# Nanobody contacts on a mixed polar and nonpolar face of shikimate kinase

This site on shikimate kinase from Neisseria meningitidis serogroup C sets nonpolar side chains right beside charged ones. A binder has to cover the greasy surface without stranding polar groups away from water or a hydrogen-bond partner. All structures and outcomes described here are predictions from a structural model, plausible but unverified by experiment.

Target sequence: MKNFNGKLILIGLMGAGKTTLGRQMAQRLDYRFYDSDHEIAAAAGVPIPTIFEMEGEQGFRSRETAILKKLVILPHIVLSTGGGAVLKEENRALIRKSGTVVYLHAPPETLLERTRCDNSRPLLQVADPLAKLRELYAARDPVYRQTADFTVESANCRETVQTLLKRLSR

Starting nanobody: EVQLVESGGGLVQPGGSLTLSCAASGSIFGINYMAWYRQAPGKKRELVAGINYDGTTHYMDSVKGRFTISRDNAKNSVYLQMNSLRAEDTAVYYCAANRKYDDFSRYWGQGTLVTVSS

Co-folded model of the target and the binder:
Amino acid sequence: MKNFNGKLILIGLMGAGKTTLGRQMAQRLDYRFYDSDHEIAAAAGVPIPTIFEMEGEQGFRSRETAILKKLVILPHIVLSTGGGAVLKEENRALIRKSGTVVYLHAPPETLLERTRCDNSRPLLQVADPLAKLRELYAARDPVYRQTADFTVESANCRETVQTLLKRLSR
Amino acid sequence: EVQLVESGGGLVQPGGSLTLSCAASGSIFGINYMAWYRQAPGKKRELVAGINYDGTTHYMDSVKGRFTISRDNAKNSVYLQMNSLRAEDTAVYYCAANRKYDDFSRYWGQGTLVTVSS
Repeated sequence: MKNFNGKLILIGLMGAGKTTLGRQMAQRLDYRFYDSDHEIAAAAGVPIPTIFEMEGEQGFRSRETAILKKLVILPHIVLSTGGGAVLKEENRALIRKSGTVVYLHAPPETLLERTRCDNSRPLLQVADPLAKLRELYAARDPVYRQTADFTVESANCRETVQTLLKRLSR
Repeated sequence: EVQLVESGGGLVQPGGSLTLSCAASGSIFGINYMAWYRQAPGKKRELVAGINYDGTTHYMDSVKGRFTISRDNAKNSVYLQMNSLRAEDTAVYYCAANRKYDDFSRYWGQGTLVTVSS
């Protein structure tokens, strides 16, 4: 994509497909791909659930902001963010200032299907994961929409890549 | 697939000591973080201590100074030296492990019971 020269930042809930889409977009743009959750875990030296266990959600969110500050200064990247990154105003300001923000949307039932076998997500370790996903969705969907430059529906990855490339060229 | 096998649990008097061992086997390439967790009756499983491949450690506050985690990377094993044991240390102790590139999933052992009682 010769006309797009900014950063691409993906926001949305777990299970929306941000990592898969982000890797393919990075390949198509000849960009580096980063996943902020991966970078948080790498910097901390422990897996994500352990950060929550050691420092709580507040500690995780502090580390999340610190990592975002480091990543948003890098040129020519596709950045996948954690589902809760948009909860802090500071994070919203960082990502909006740094690049094109795209909300990769999927309804809660689709998110459940895509996270069904993922028992490690701290926020989904509950008796009724669908009810939790609906709760997170209701709380966060308006924030994602307000933060994003535009929204793309999570579908077949190839279709989603083509849609996003077309939107970025305008 | 990774298998984790704990050993060394048992009955010990308050003030006593135990050493727990955990050996990883199977598809062990890339195992980076290893940890000990414990679960007392009626309570949530909680992190006790963890250790990275490079030897960096961390501990929950209630065990600092009493417990020491160590690992032998050549044997893919992790150890927990527990000293000055107290009744509240009574729990099933679980070994846990991660691969370097798996930020969320953990492998678990079956657990070994530690009972601290007079």

Residues are numbered sequentially along each chain, without an antibody numbering scheme. The nanobody's CDR3 loop lies against the target's helical residues Asp37, His38, Ala41 and Ile48 and reaches the loop around Ser120. CDR1, CDR2 and the framework meet the target between Gly45 and Met54. Each step makes one mutation in the best design so far.

## The CDR3 flanks and the His38 patch

Step 1 is Asn98→Tyr, at a CDR3 residue that rests against target Pro47. The mutation is computed to be unfavorable, and Asn98 stays. The variant has no reliable pose, so it is only a guess that the ring is hard to accommodate.

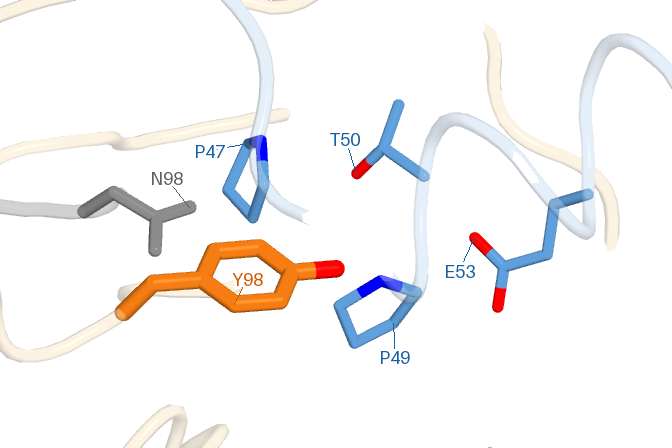
Asn98→Tyr near target Pro47, Pro49, Thr50 and Glu53, with the old side chain gray, the new one orange and target residues blue. Only one of the repeated predictions is pictured each time, with dashes for its possible hydrogen bonds; the discussion ignores those that don't recur across predictions.

In step 2, Arg106→Lys alters a CDR3 side chain that touches target Pro49 and forms a salt bridge with Glu53. It scores below the starting design and is dropped. Its placement is uncertain, and keeping the positive charge is apparently not enough to stand in for arginine.

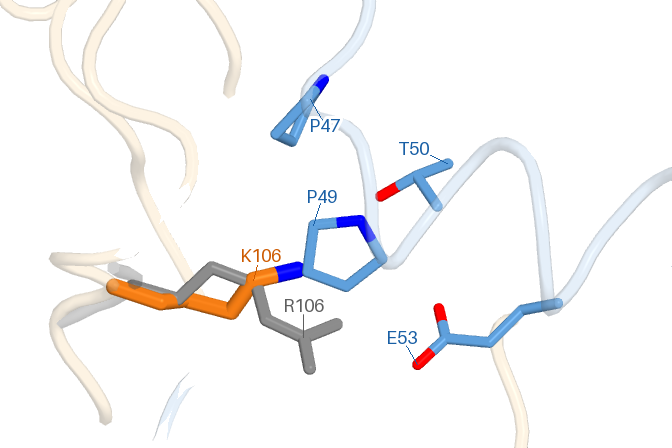
Arg106→Lys, laid onto the earlier design's pose, near target Pro49 and Glu53.

Step 3, Asp103→Val, replaces a CDR3 residue that hydrogen-bonds to target His38, contacts His38 and Ala41, and pairs backbone to backbone with Ile48. The mutation is computed to be favorable and is carried forward. Valine keeps the backbone hydrogen bond and lies against Asp37, His38, Ala41 and Ile48. Broader packing and the removal of a negative charge near Asp37 probably outweigh the lost bond to His38.

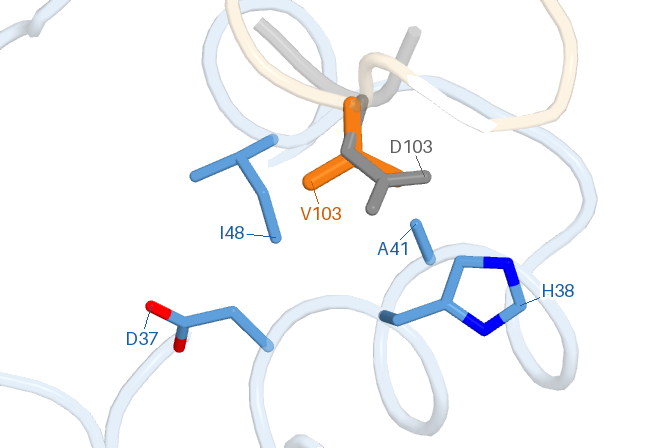
Asp103→Val among target Asp37, His38, Ala41 and Ile48.

Step 4 repeats Arg106→Lys with Val103 in place, the arginine still meeting target Pro49 and Glu53. The variant scores far below the best design so far and is set aside. Again, no dependable pose is available to explain why.

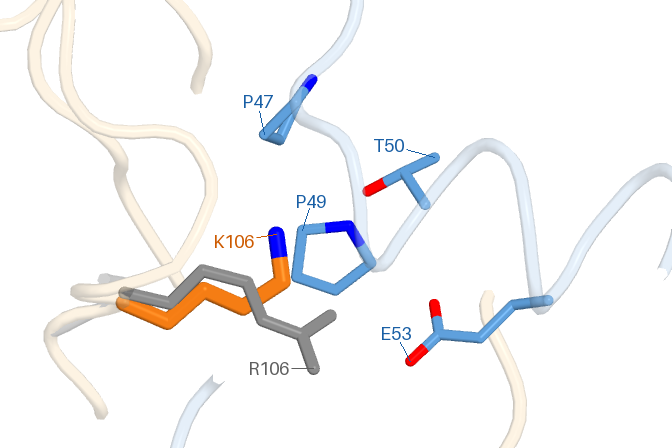
Arg106→Lys, superimposed on the earlier design's pose, beside target Pro47, Pro49, Thr50 and Glu53.

Asn98→Val, step 5, puts a compact nonpolar side chain at the contact with target Pro47. This is computed to be strongly unfavorable, so asparagine remains. The complex cannot be modelled with confidence, but valine is much smaller than tyrosine, which suggests that bulk is not the only issue here.

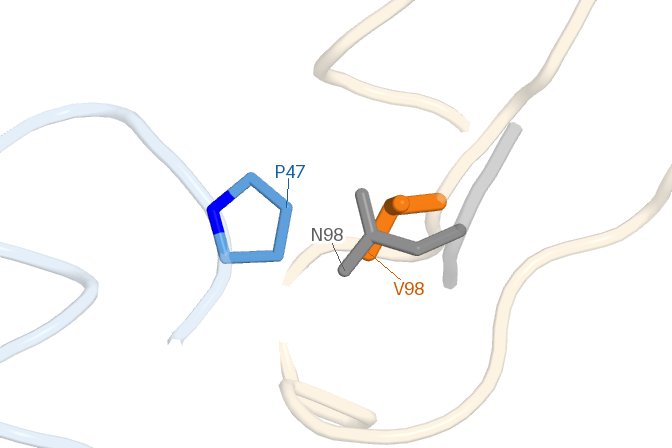
Asn98→Val next to target Pro47.

## The middle of CDR3, between Asp37 and the Ser120 loop

Step 6 is Phe104→Trp. The phenylalanine contacts target Asp37, Ile48 and Arg121 and makes a backbone hydrogen bond to Ser120. Tryptophan scores above it and joins Val103 in the best design so far. The new residue lies against Asp37, Ile48, Phe52 and Pro122 and hydrogen-bonds to Asp37. An indole likely suits this mixed pocket because it offers both a broad nonpolar face and an NH donor.

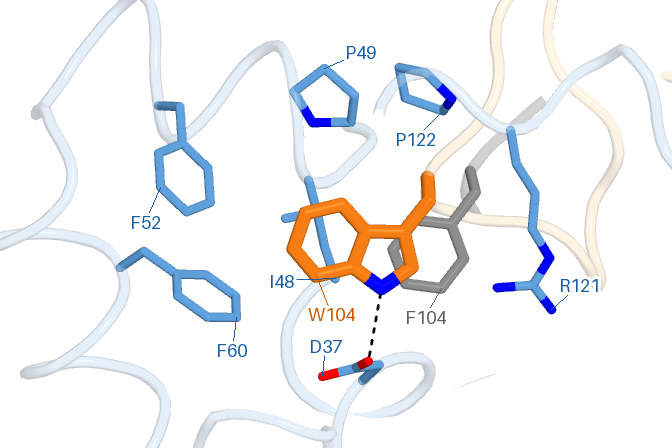
Phe104→Trp with target residues including Asp37, Ile48, Phe52, Arg121 and Pro122.

In step 7, Trp104→Met exchanges that ring, with its packing and its bond to target Asp37, for a flexible chain. The result scores far below the tryptophan design, which is kept. No trustworthy pose emerges; presumably a nonpolar chain cannot replace a flat aromatic surface.

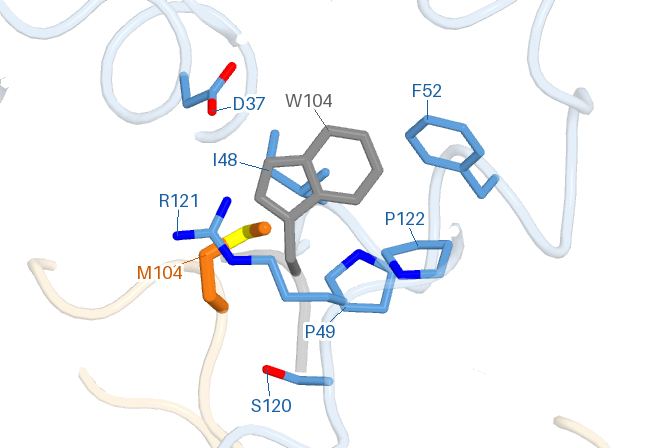
Trp104→Met near target Asp37, Ile48, Phe52 and Pro122.

Step 8, Ser105→Gly, removes a side chain from a residue that only grazes target Ser120. The variant scores about level with the best design so far, and serine stays. Glycine grazes Ser120 too, so the hydroxyl seems to contribute little.

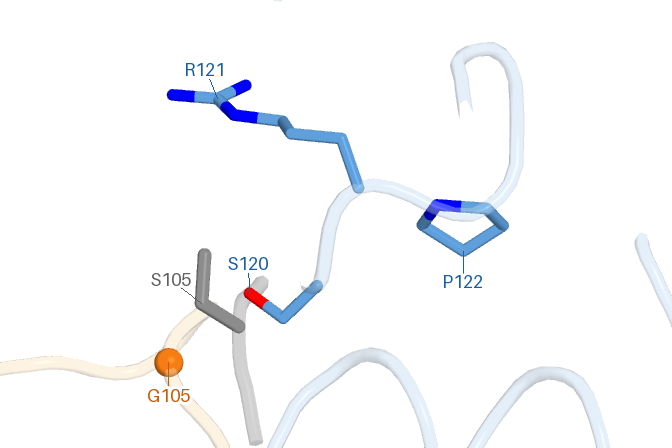
Ser105→Gly beside target Ser120, Arg121 and Pro122.

Val103→Leu, step 9, lengthens the side chain lying among target Asp37, His38, Ala41 and Ile48. It is computed to be strongly unfavorable and is not kept. The pose is unreliable, but leucine branches farther from the backbone than valine and may be a poor shape for this space.

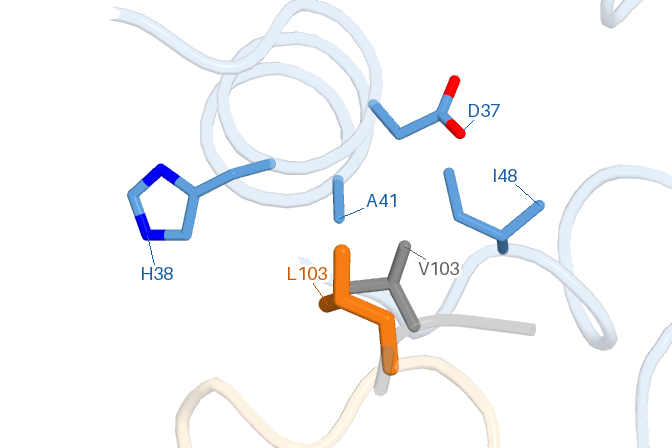
Val103→Leu with target Asp37, His38, Ala41 and Ile48.

Step 10 reverses a charge with Lys100→Glu, where the lysine makes only glancing contact with target His38. The computed effect is roughly neutral, and Lys100 is retained. Glutamate is just as peripheral, although binder Ser105 gains a backbone hydrogen bond to target Ser120. Charge at position 100 appears to matter little.

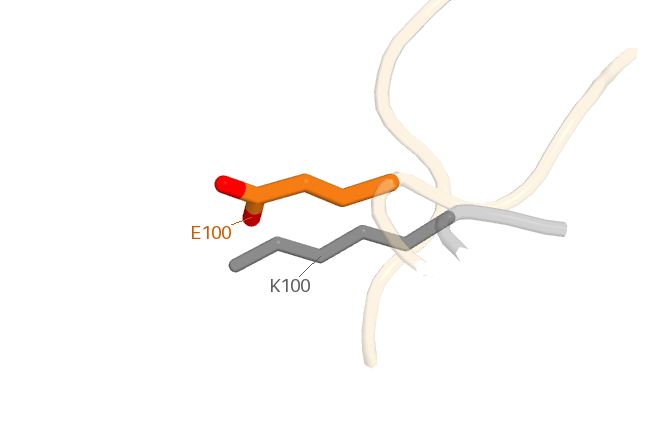
Lys100→Glu, with no target residue close enough to be drawn.

In step 11, Val103→Ile adds a carbon to the residue facing target Asp37, His38, Ala41 and Ile48. The two designs score about the same, so valine stays. Isoleucine preserves these contacts and the backbone bond, perhaps because it shares valine's branch at the beta carbon. Elsewhere, binder His58 loses contact with target Val46, and binder Trp104 loses its hydrogen bond to Asp37.

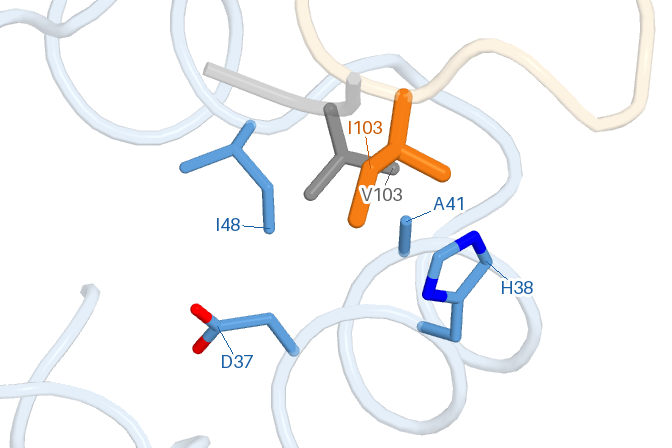
Val103→Ile among target Asp37, His38, Ala41 and Ile48.

Step 12, Tyr101→Phe, takes the hydroxyl off a residue that now just brushes target His38. The outcome is essentially unchanged, and tyrosine is kept. Phenylalanine brushes His38 as lightly, suggesting that the hydroxyl is dispensable.

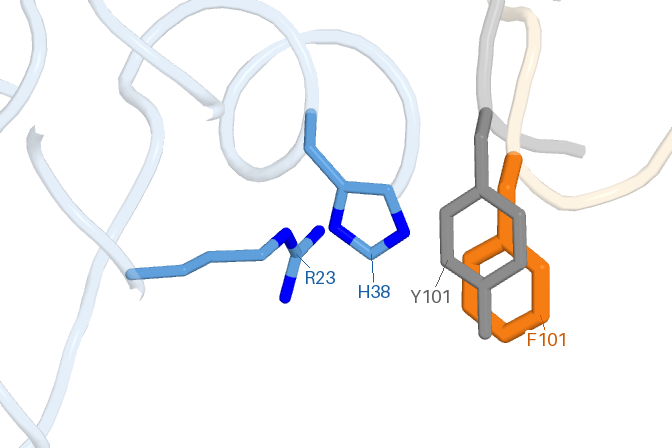
Tyr101→Phe near target Arg23 and His38.

Ser105→Phe, step 13, puts a ring where serine lightly meets target Ser120. It scores below the best design so far and is dropped. Phenylalanine contacts target Pro47 and Pro49 and makes a backbone hydrogen bond to Ser120, while binder Leu47 and Met60 gain contact with target Glu53. However, binder Tyr37 loses its hydrogen bond and packing with Glu53, and binder Asn98 leaves Pro47. The ring may shift the nanobody at a cost greater than its new contacts repay.

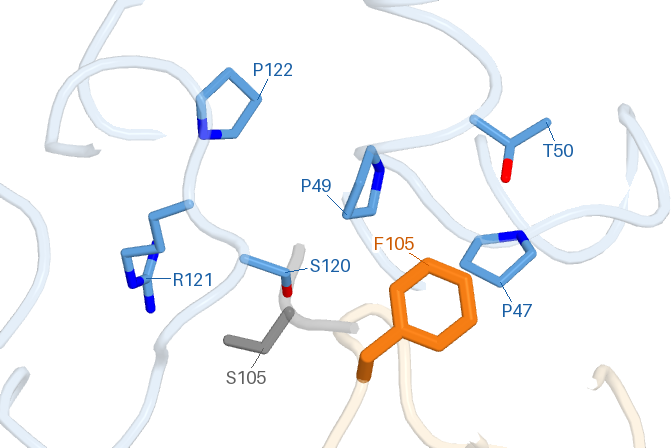
Ser105→Phe with target residues including Pro47, Pro49 and Ser120.

Step 14 is Asp102→Thr, at a residue with no consistent target contact. The mutation is computed to be unfavorable, and Asp102 remains. Threonine has no stable partner on the target either, so the contacts do not explain the result.

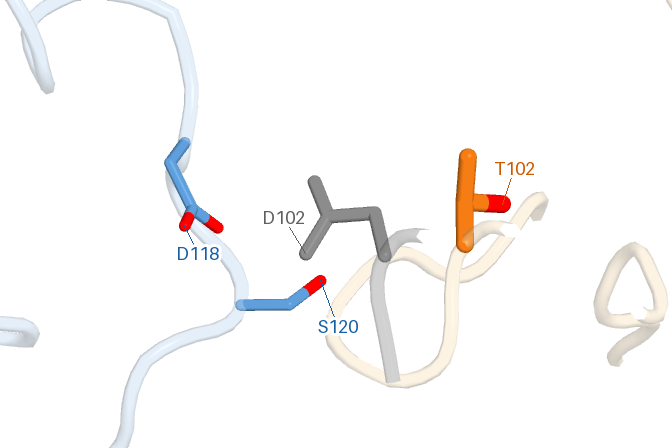
Asp102→Thr with target Asp118 and Ser120.

In step 15, Trp104→Val shrinks the side chain that spans target Asp37, Ile48, Phe52 and Pro122. Valine scores far below tryptophan and is discarded. The variant cannot be placed reliably, but together with methionine it suggests that this pocket calls for a large ring.

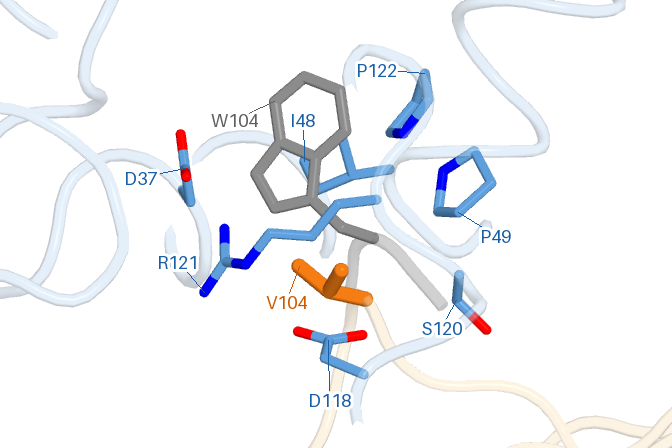
Trp104→Val near target Asp37, Ile48, Arg121 and Pro122.

Step 16, Val103→Gly, deletes the side chain resting on target Asp37, His38, Ala41 and Ile48. This is computed to be unfavorable, leaving valine in place. Glycine retains only the backbone bond to Ile48. Binder Trp104 and Arg106 pick up target Ser120 and Pro47, respectively, and binder His58 loses target Val46. The missing packing at position 103 is the likely cost.

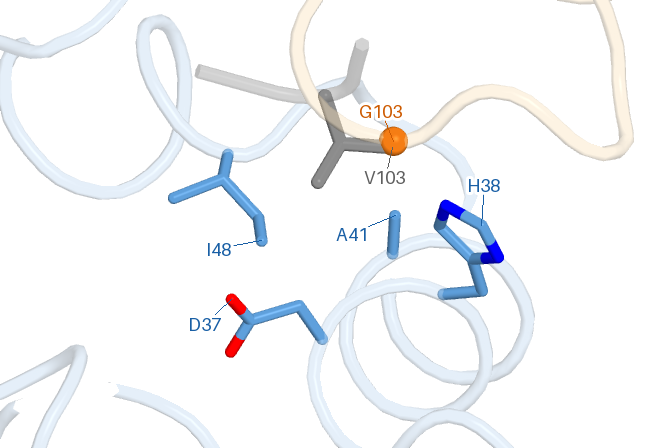
Val103→Gly beside target Asp37, His38, Ala41 and Ile48.

## The target surface from Pro47 to Glu53

Asn98→Met, step 17, brings a flexible nonpolar chain to the contact with target Pro47. It scores far below the best design so far, and asparagine stays. There is no secure pose to inspect. Since tyrosine, valine and methionine differ widely in shape, the small polar amide itself may matter, possibly in supporting CDR3.

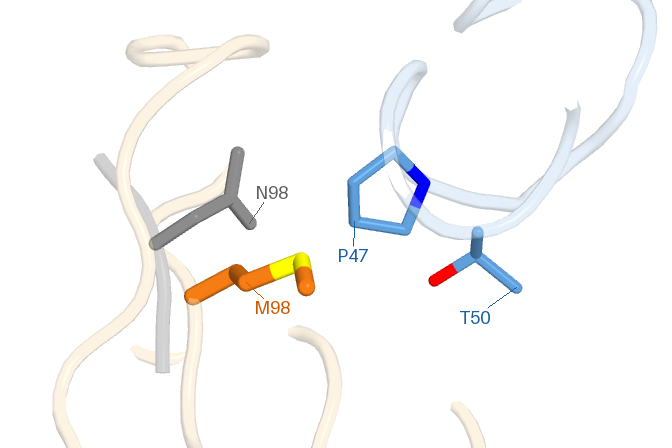
Asn98→Met near target Pro47 and Thr50.

Step 18, Arg106→Ala, truncates the side chain that forms the salt bridge with target Glu53. The mutation is computed to be strongly favorable and is kept. Alanine itself only skims target Ser120. Binder Tyr33 gains a hydrogen bond to target Thr50, and binder Leu47 gains packing and a backbone hydrogen bond with Glu53. Meanwhile, binder Tyr37 loses its hydrogen bond to Glu53, and binder His58 loses target Val46. Removing a long, charged side chain may let CDR1 and the framework settle better, which lysine would not allow, though why lysine scores below arginine remains unexplained.

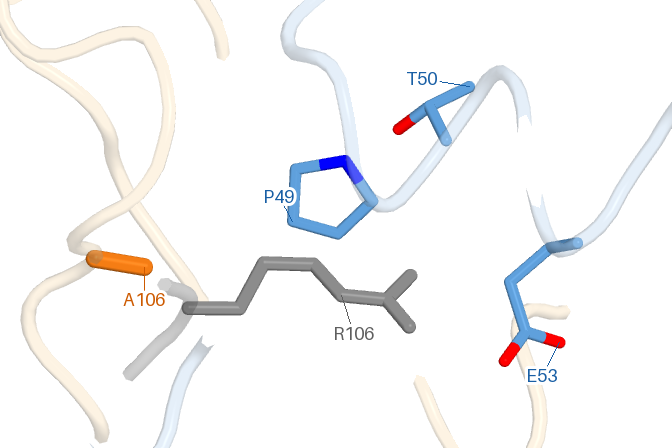
Arg106→Ala with target Pro49, Thr50 and Glu53.

## The whole interface

The best design overall carries Asp103→Val, Phe104→Trp and Arg106→Ala. It scores far above the start, and its interface is predicted with moderate confidence.

Final nanobody: EVQLVESGGGLVQPGGSLTLSCAASGSIFGINYMAWYRQAPGKKRELVAGINYDGTTHYMDSVKGRFTISRDNAKNSVYLQMNSLRAEDTAVYYCAANRKYDVWSAYWGQGTLVTVSS

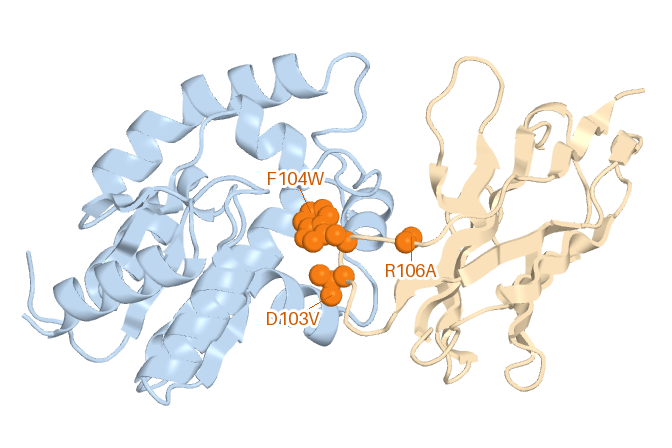
The final complex, with the target pale blue, the binder pale orange and side chains that differ from the start as orange spheres.

The predictions favor an interface centered on binder positions 103 and 104. Position 103 is best filled by a beta-branched nonpolar residue, valine or isoleucine, with its backbone bonded to target Ile48. Position 104 favors tryptophan, which covers the pocket around target Ile48, Phe52 and Pro122 while hydrogen-bonding to Asp37. On the flanks of CDR3, the preferred residues are asparagine at 98 and alanine at 106. Binder Tyr33, Tyr37, Leu47, Asn52 and His58 complete the modelled interface along target Gly45 to Met54, although no step varies them.

Binder positions 100 and 101 tolerate the mutations tried, 105 does best when small, and Asp102 is worth keeping despite its lack of steady contacts. The predictions argue against aspartate, leucine or glycine at 103, methionine or valine at 104, more hydrophobic residues at 98, and a long, positively charged side chain at 106, even one that offers a salt bridge.